# Reshaping a minibinder against 2-isopropylmalate synthase

Our starting design is a helical minibinder of 66 residues, set against a stretch of 2-isopropylmalate synthase from Enterobacterales, an enzyme of leucine biosynthesis.

Target sequence: MITIWRRWPSSGKQQEEPEHFRLDYFSVQSGSNDIATAAVKLACGEEVKAEAANGNGPVDAVYQAINRITDYNVELVKYSLTAKGHGKDALGQVDIVANYNGRRFHGVGLATDIVESSAKAMVHVLNNIWRAAEVEKELQRKAQHNENNKETV

Starting binder: DNEREYRRALSELAAAMAFGNPRKFRRAARRAVRRFSREELEEMHAFLSKIGNPHLLRTFREIIDQ

The binder's first helix lies along a target strand, with S11, A14 and A15 against the target's Y79 and L81. Near the end of that helix, A18 and F19 meet the target's V59 and D60, and F19 also reaches Y63, L76 and Y79. The third helix brings A46, F47, K50 and I51 to the target's G87–A90 loop and the area around I114. Just beyond, binder residues G52, P54 and H55 meet the target's S30–N33 loop.

All structures and binding outcomes here are computed, and none has been measured. Each new design is compared with its parent, the best design up to that point.

## A18→T

Our model estimates that A18→T greatly diminishes binding. The binder's alanine rests on target V59, and its backbone hydrogen-bonds to the backbone of V59 and D60. With threonine, no reliable bound arrangement emerges. A side chain that branches so near the backbone may be too wide for this close approach.

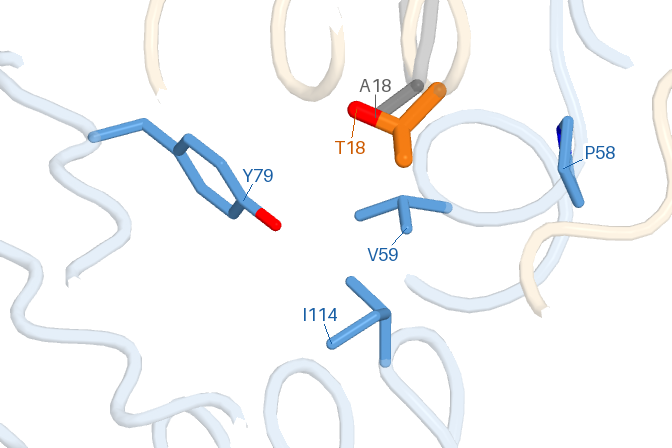
A18→T near target P58, V59, Y79 and I114, with the old side chain gray, the new one orange and target residues blue. Each close-up shows one of several predicted models, with close polar atoms joined by dashes; the discussion ignores those that don't recur across predictions.

## K50→P

Predicted affinity following K50→P turns out much lower. The lysine hydrogen-bonds to the target backbone at K88, A90 and T112 and lies against K88, T112 and I114. Proline only grazes target V115, and new contacts around the first helix do not compensate. It has no amino group to offer those backbone oxygens, and probably strains the third helix too.

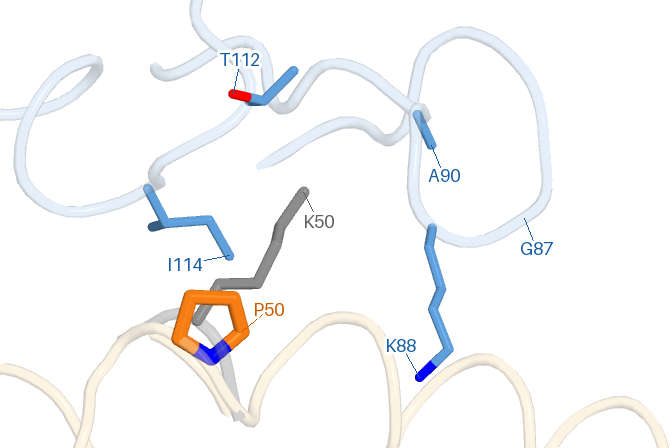
K50→P with target G87, K88, A90, T112 and I114.

## A15→L

For A15→L, computed binding goes down. Leucine sits against target Y79 as alanine does, but binder S11, A46 and K50 lose their packing against target L81, G87 and K88, respectively. The extra bulk may prop the binder slightly away from the surface.

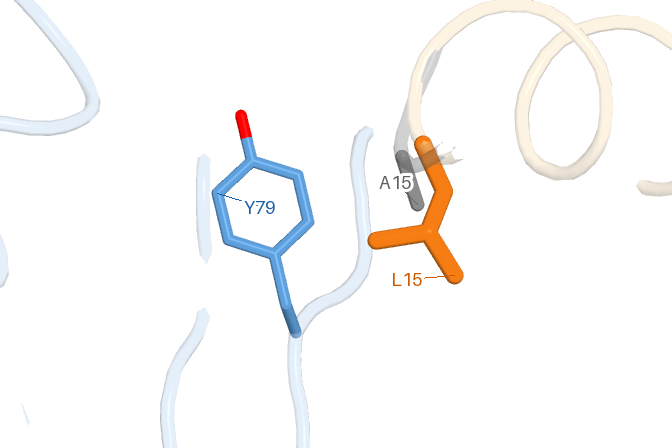
A15→L beside target Y79.

## A18→F

The A18→F variant is expected to bind more weakly than the parent. The ring finds target Y63, L76 and Y79, but the backbone hydrogen bonds to V59 and D60 disappear. The binder shifts, and its S11 and A15 lose their hold on the target strand. As with threonine, the likely problem is space: new hydrophobic contacts come at the cost of the original seating.

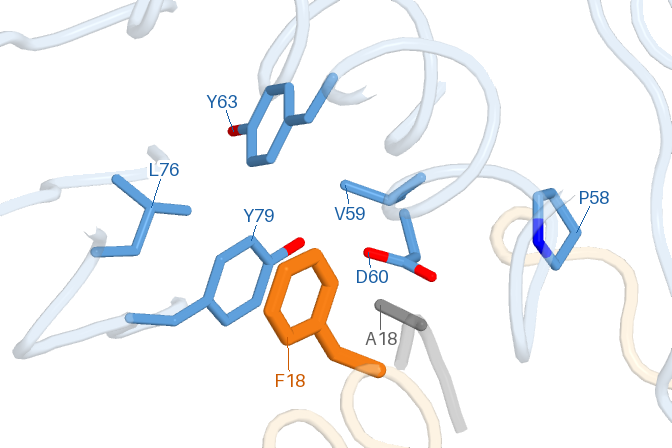
A18→F among target P58, V59, D60, Y63, L76 and Y79.

## A18→G + F19→Y

Here we examine A18→G + F19→Y, and modelled binding is diminished. Glycine keeps the backbone bonds to target V59 and D60 but gives up packing on V59. Tyrosine keeps the phenylalanine's partners and adds a backbone bond to target G57. Burying its hydroxyl could be costly, but this pair alone cannot tell us which replacement is responsible.

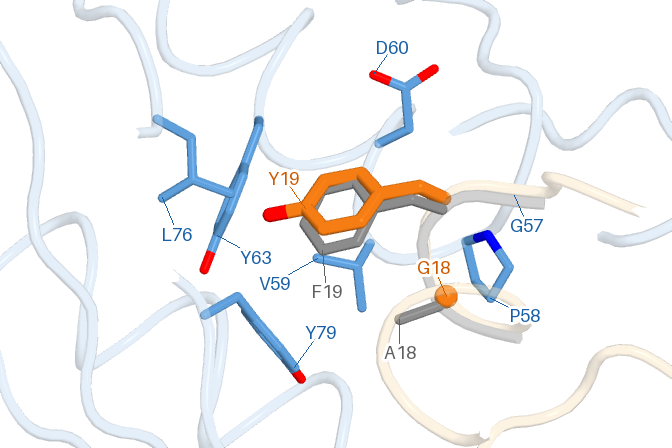
A18→G + F19→Y with target G57, P58, V59, D60, Y63, L76 and Y79.

## I51→V

With I51→V, the binder likely ranks above the parent. Both side chains rest on target I114, and binder A14 loses its packing on target L81, so the contacts do not explain the gain. The shorter valine may simply fit a little more comfortably. This design becomes the parent.

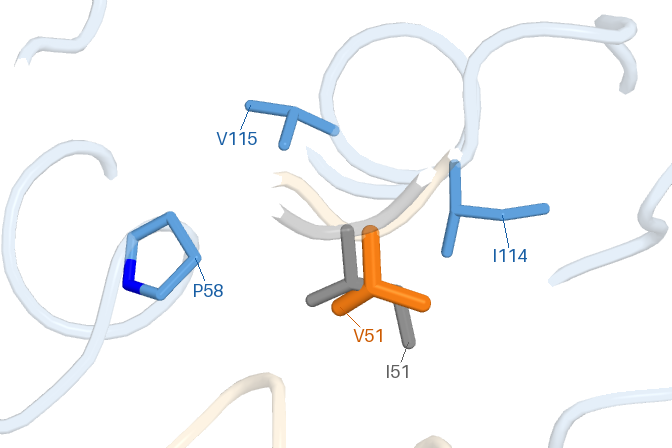
I51→V near target P58, I114 and V115.

## G52→R

The model estimates that G52→R boosts binding. In the parent, this loop glycine only skims target S30 and P58. Arginine lies across target V28 and V115 and forms a salt bridge with D113. Its long hydrocarbon stem and positive tip seem well matched to a hydrophobic patch bordered by an acid. R52 is carried forward alongside V51.

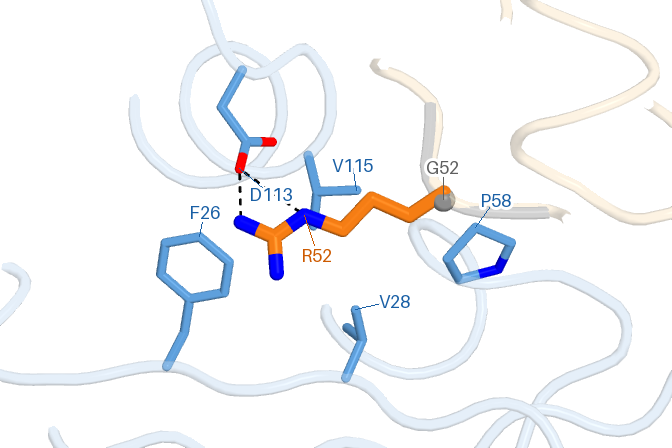
G52→R with target F26, V28, P58, D113 and V115.

## F19→S

After F19→S, predicted affinity is much lower. The phenylalanine spans target V59, D60, Y63, L76 and Y79, whereas serine merely brushes N56. Binder G20 gains a backbone bond to target N56, but that appears a poor exchange for uncovering a largely hydrophobic surface.

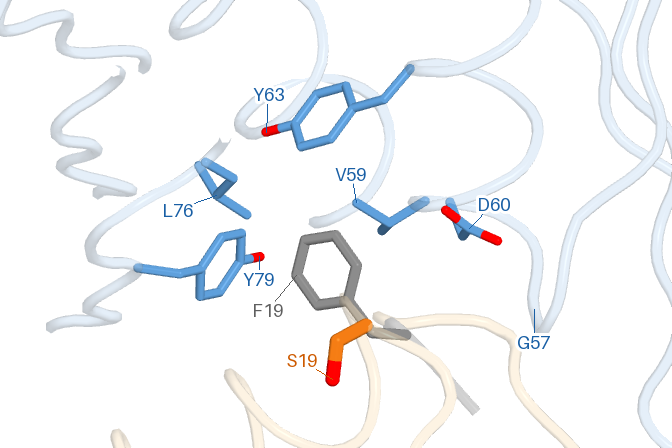
F19→S with target G57, V59, D60, Y63, L76 and Y79.

## A46→E + V51→I

For A46→E + V51→I, computed binding stays about level. Position 46 trades contact with target G87 for K88, while the restored isoleucine remains on target I114. Binder L10 and S11 gain packing on the target strand, but F47 loses L81 and I114, and K50 loses its bond to T112. These changes may offset one another, and the parent is kept.

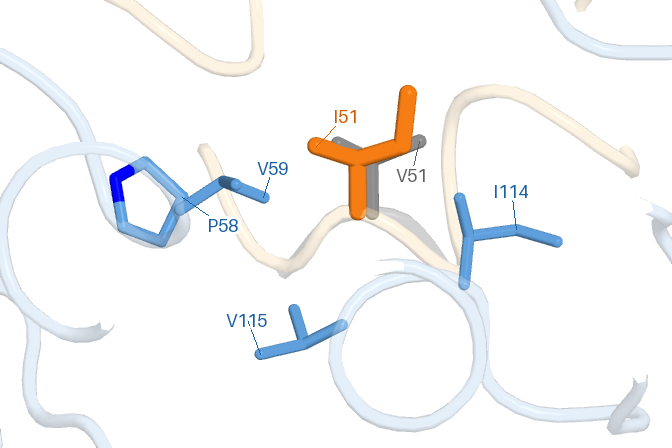
The V51→I replacement near target P58, V59, I114 and V115.

## A14→F

The A14→F variant is predicted to bind far more weakly than the parent. Alanine hardly reaches target L81, and phenylalanine packs against it. However, the binder's own F47 loses contact with target L81, A90 and I114. The new ring may be crowding a space that the third helix already uses.

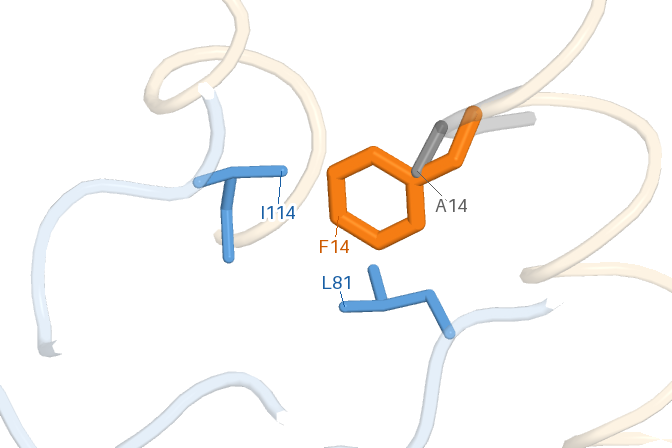
A14→F beside target L81 and I114.

## G20→L + V51→M

Next comes G20→L + V51→M, which sharply diminishes modelled binding. Leucine reaches target D34 and N56, and methionine adds Y79 to the contact with I114. Meanwhile, binder A18 loses its backbone bond to target V59, and F47 comes off L81 and I114. The loop may need glycine's flexibility, or methionine may be too long; the two effects cannot be separated here.

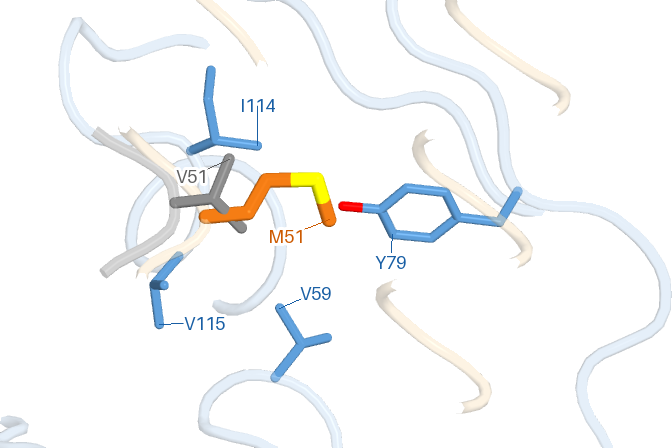
The V51→M replacement with target V59, Y79, I114 and V115.

## K50→V

With K50→V, the binder likely ranks far below the parent. Valine still touches target K88 and I114 and retains a backbone bond to I114. It loses the lysine's hydrogen bonds to the backbone of K88, A90 and T112, along with packing on T112. Together with the proline result, this suggests that the position depends on lysine's reach and charged tip.

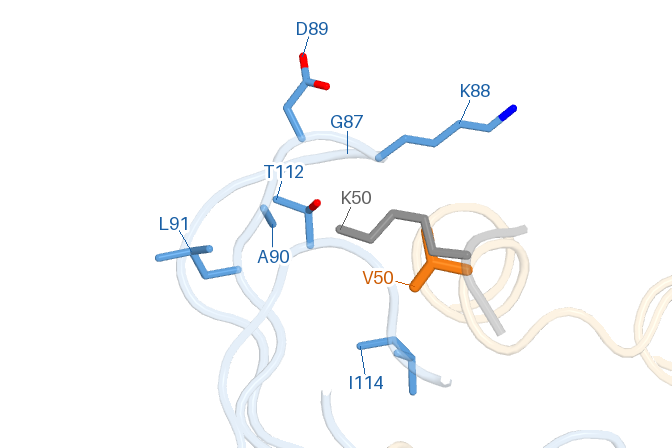
K50→V with target G87, K88, D89, A90, L91, T112 and I114.

## N53→Q

Our model estimates that N53→Q weakens binding. Glutamine keeps the contact with target P58 and adds a hydrogen bond to the backbone of D34, while binder K50 loses its hold on target T112. The longer side chain may disturb the binder's loop, though the contacts give no firm explanation.

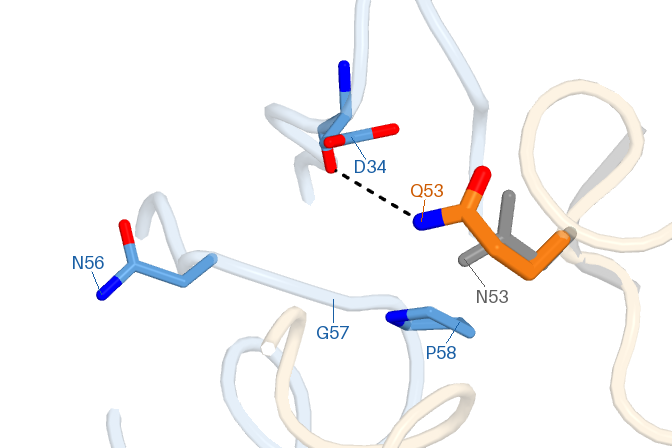
N53→Q near target D34, N56, G57 and P58.

## A18→G

Predicted affinity following A18→G on its own is essentially unchanged, so the parent stays. The backbone bonds to target V59 and D60 survive without the methyl group. Binder L10 and S11 gain packing on the target strand, while F47 loses L81 and I114. Position 18 seems to need mainly a close backbone approach. This also casts suspicion on tyrosine in the earlier A18→G + F19→Y pair, although that had a different parent.

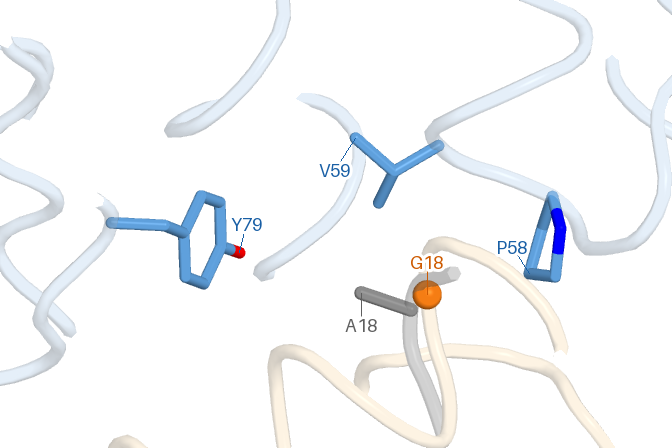
A18→G beside target P58, V59 and Y79.

## A18→G + A46→I

For A18→G + A46→I, computed binding goes up. Glycine again keeps its backbone bonds, and isoleucine covers both G87 and K88 of the target, where alanine meets only G87. Binder E43 gains a hydrogen bond to the G87 backbone, although K50 loses its bond to T112.

Since glycine alone makes little difference on this same parent, the gain points to isoleucine, at least in this combination. It plausibly fills space against the target loop and the hydrocarbon stem of K88. Both replacements enter the new parent.

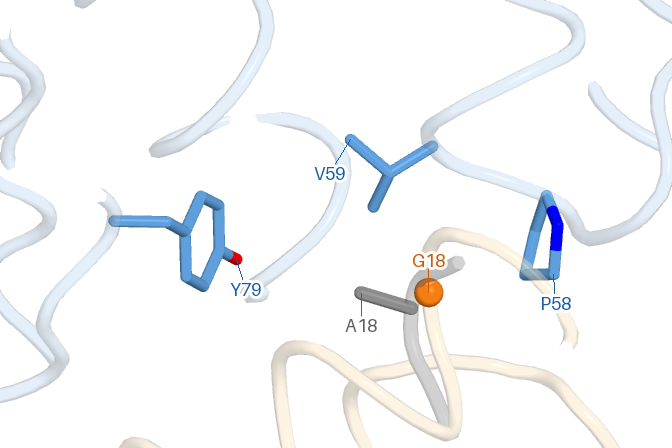
The A18→G replacement from this pair, with target P58, V59 and Y79.

## F47→H + V51→I

The F47→H + V51→I variant is expected to bind on par with the parent. Histidine keeps the contact with target A83 but loses A90, and isoleucine takes valine's place on I114. A smaller, more polar ring seems tolerable at 47, at least in this pairing. Neither replacement is kept.

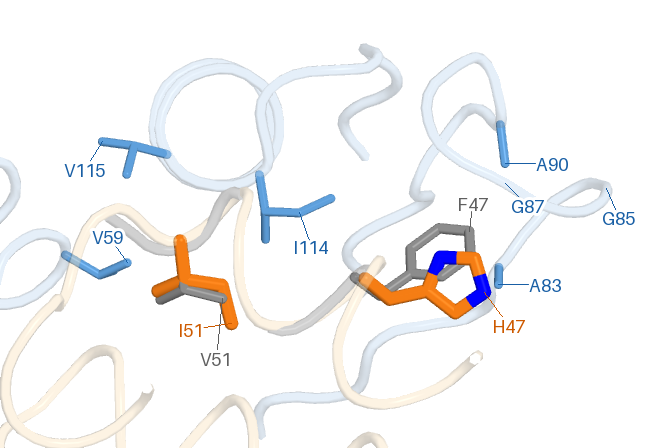
F47→H + V51→I with target V59, A83, G85, G87, A90, I114 and V115.

## F19→N

Here we examine F19→N, which diminishes modelled binding. Asparagine makes only glancing contact with target N56, G57, D60 and L76, in place of the ring's broad packing. Like serine, it is probably too small and polar to cover this patch.

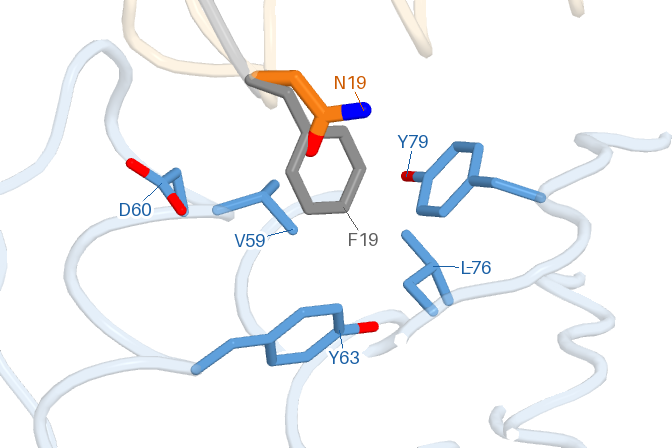
F19→N with target V59, D60, Y63, L76 and Y79.

## G20→K + F47→N

With G20→K + F47→N, the binder likely ranks far below the parent. The model finds no dependable placement, so there are no new contacts to interpret. The pair removes both a loop glycine near target N56 and G57 and the ring that rests on A83 and A90. Either loss could matter.

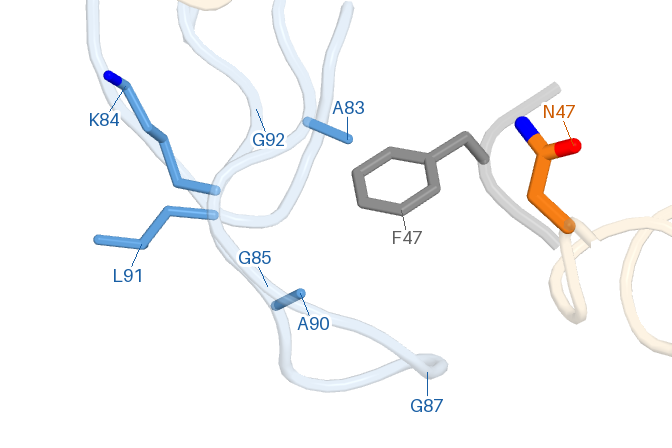
The F47→N replacement, laid onto the earlier design's pose, with target A83, K84, G85, G87, A90, L91 and G92.

## R7→F

The model estimates that R7→F leaves binding about the same. Arginine only grazes target L81 and T82, while phenylalanine settles on T82 and A83. This spot at the rim of the interface may be too exposed for the added contact to count for much, and R7 stays.

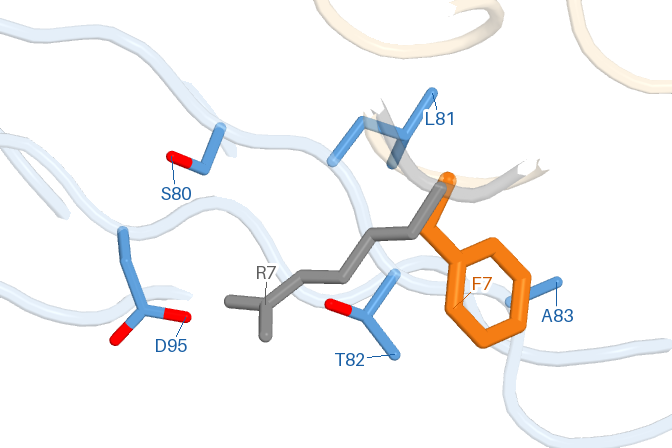
R7→F near target S80, L81, T82, A83 and D95.

## The final design

The best design combines A18→G + A46→I + I51→V + G52→R. It is predicted to bind far better than the starting design, with a confidently modelled interface.

Final binder: DNEREYRRALSELAAAMGFGNPRKFRRAARRAVRRFSREELEEMHIFLSKVRNPHLLRTFREIIDQ

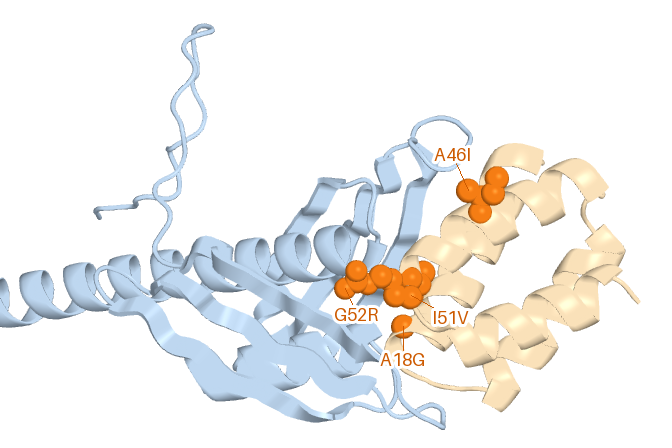
The final complex, with the target pale blue, the binder pale orange and the side chains that differ from the start shown as orange spheres.

## What this target wants from a binder

The predictions favor two anchors on the binder. One is phenylalanine at 19, covering the target patch around V59, Y63, L76 and Y79. The other is lysine at 50, hydrogen-bonding to the backbone of the target's G87–A90 loop. Small polar residues at 19, and valine or proline at 50, are all predicted to weaken binding.

Along the first helix, the predictions favor small residues: alanine at 14 and 15, and alanine or glycine at 18, where the backbone meets target V59 and D60. Extra bulk at these positions is best avoided, even when it makes new contacts.

Larger side chains are favored elsewhere: arginine at 52, reaching target D113 and V115, and probably isoleucine at 46, against G87 and K88. A compact valine suits 51, beside target I114, though isoleucine is tolerated in some pairings. Asparagine is preferred to glutamine at 53. Glycine at 20 and a ring at 47 are the cautious choices, since both positions were only changed together with another.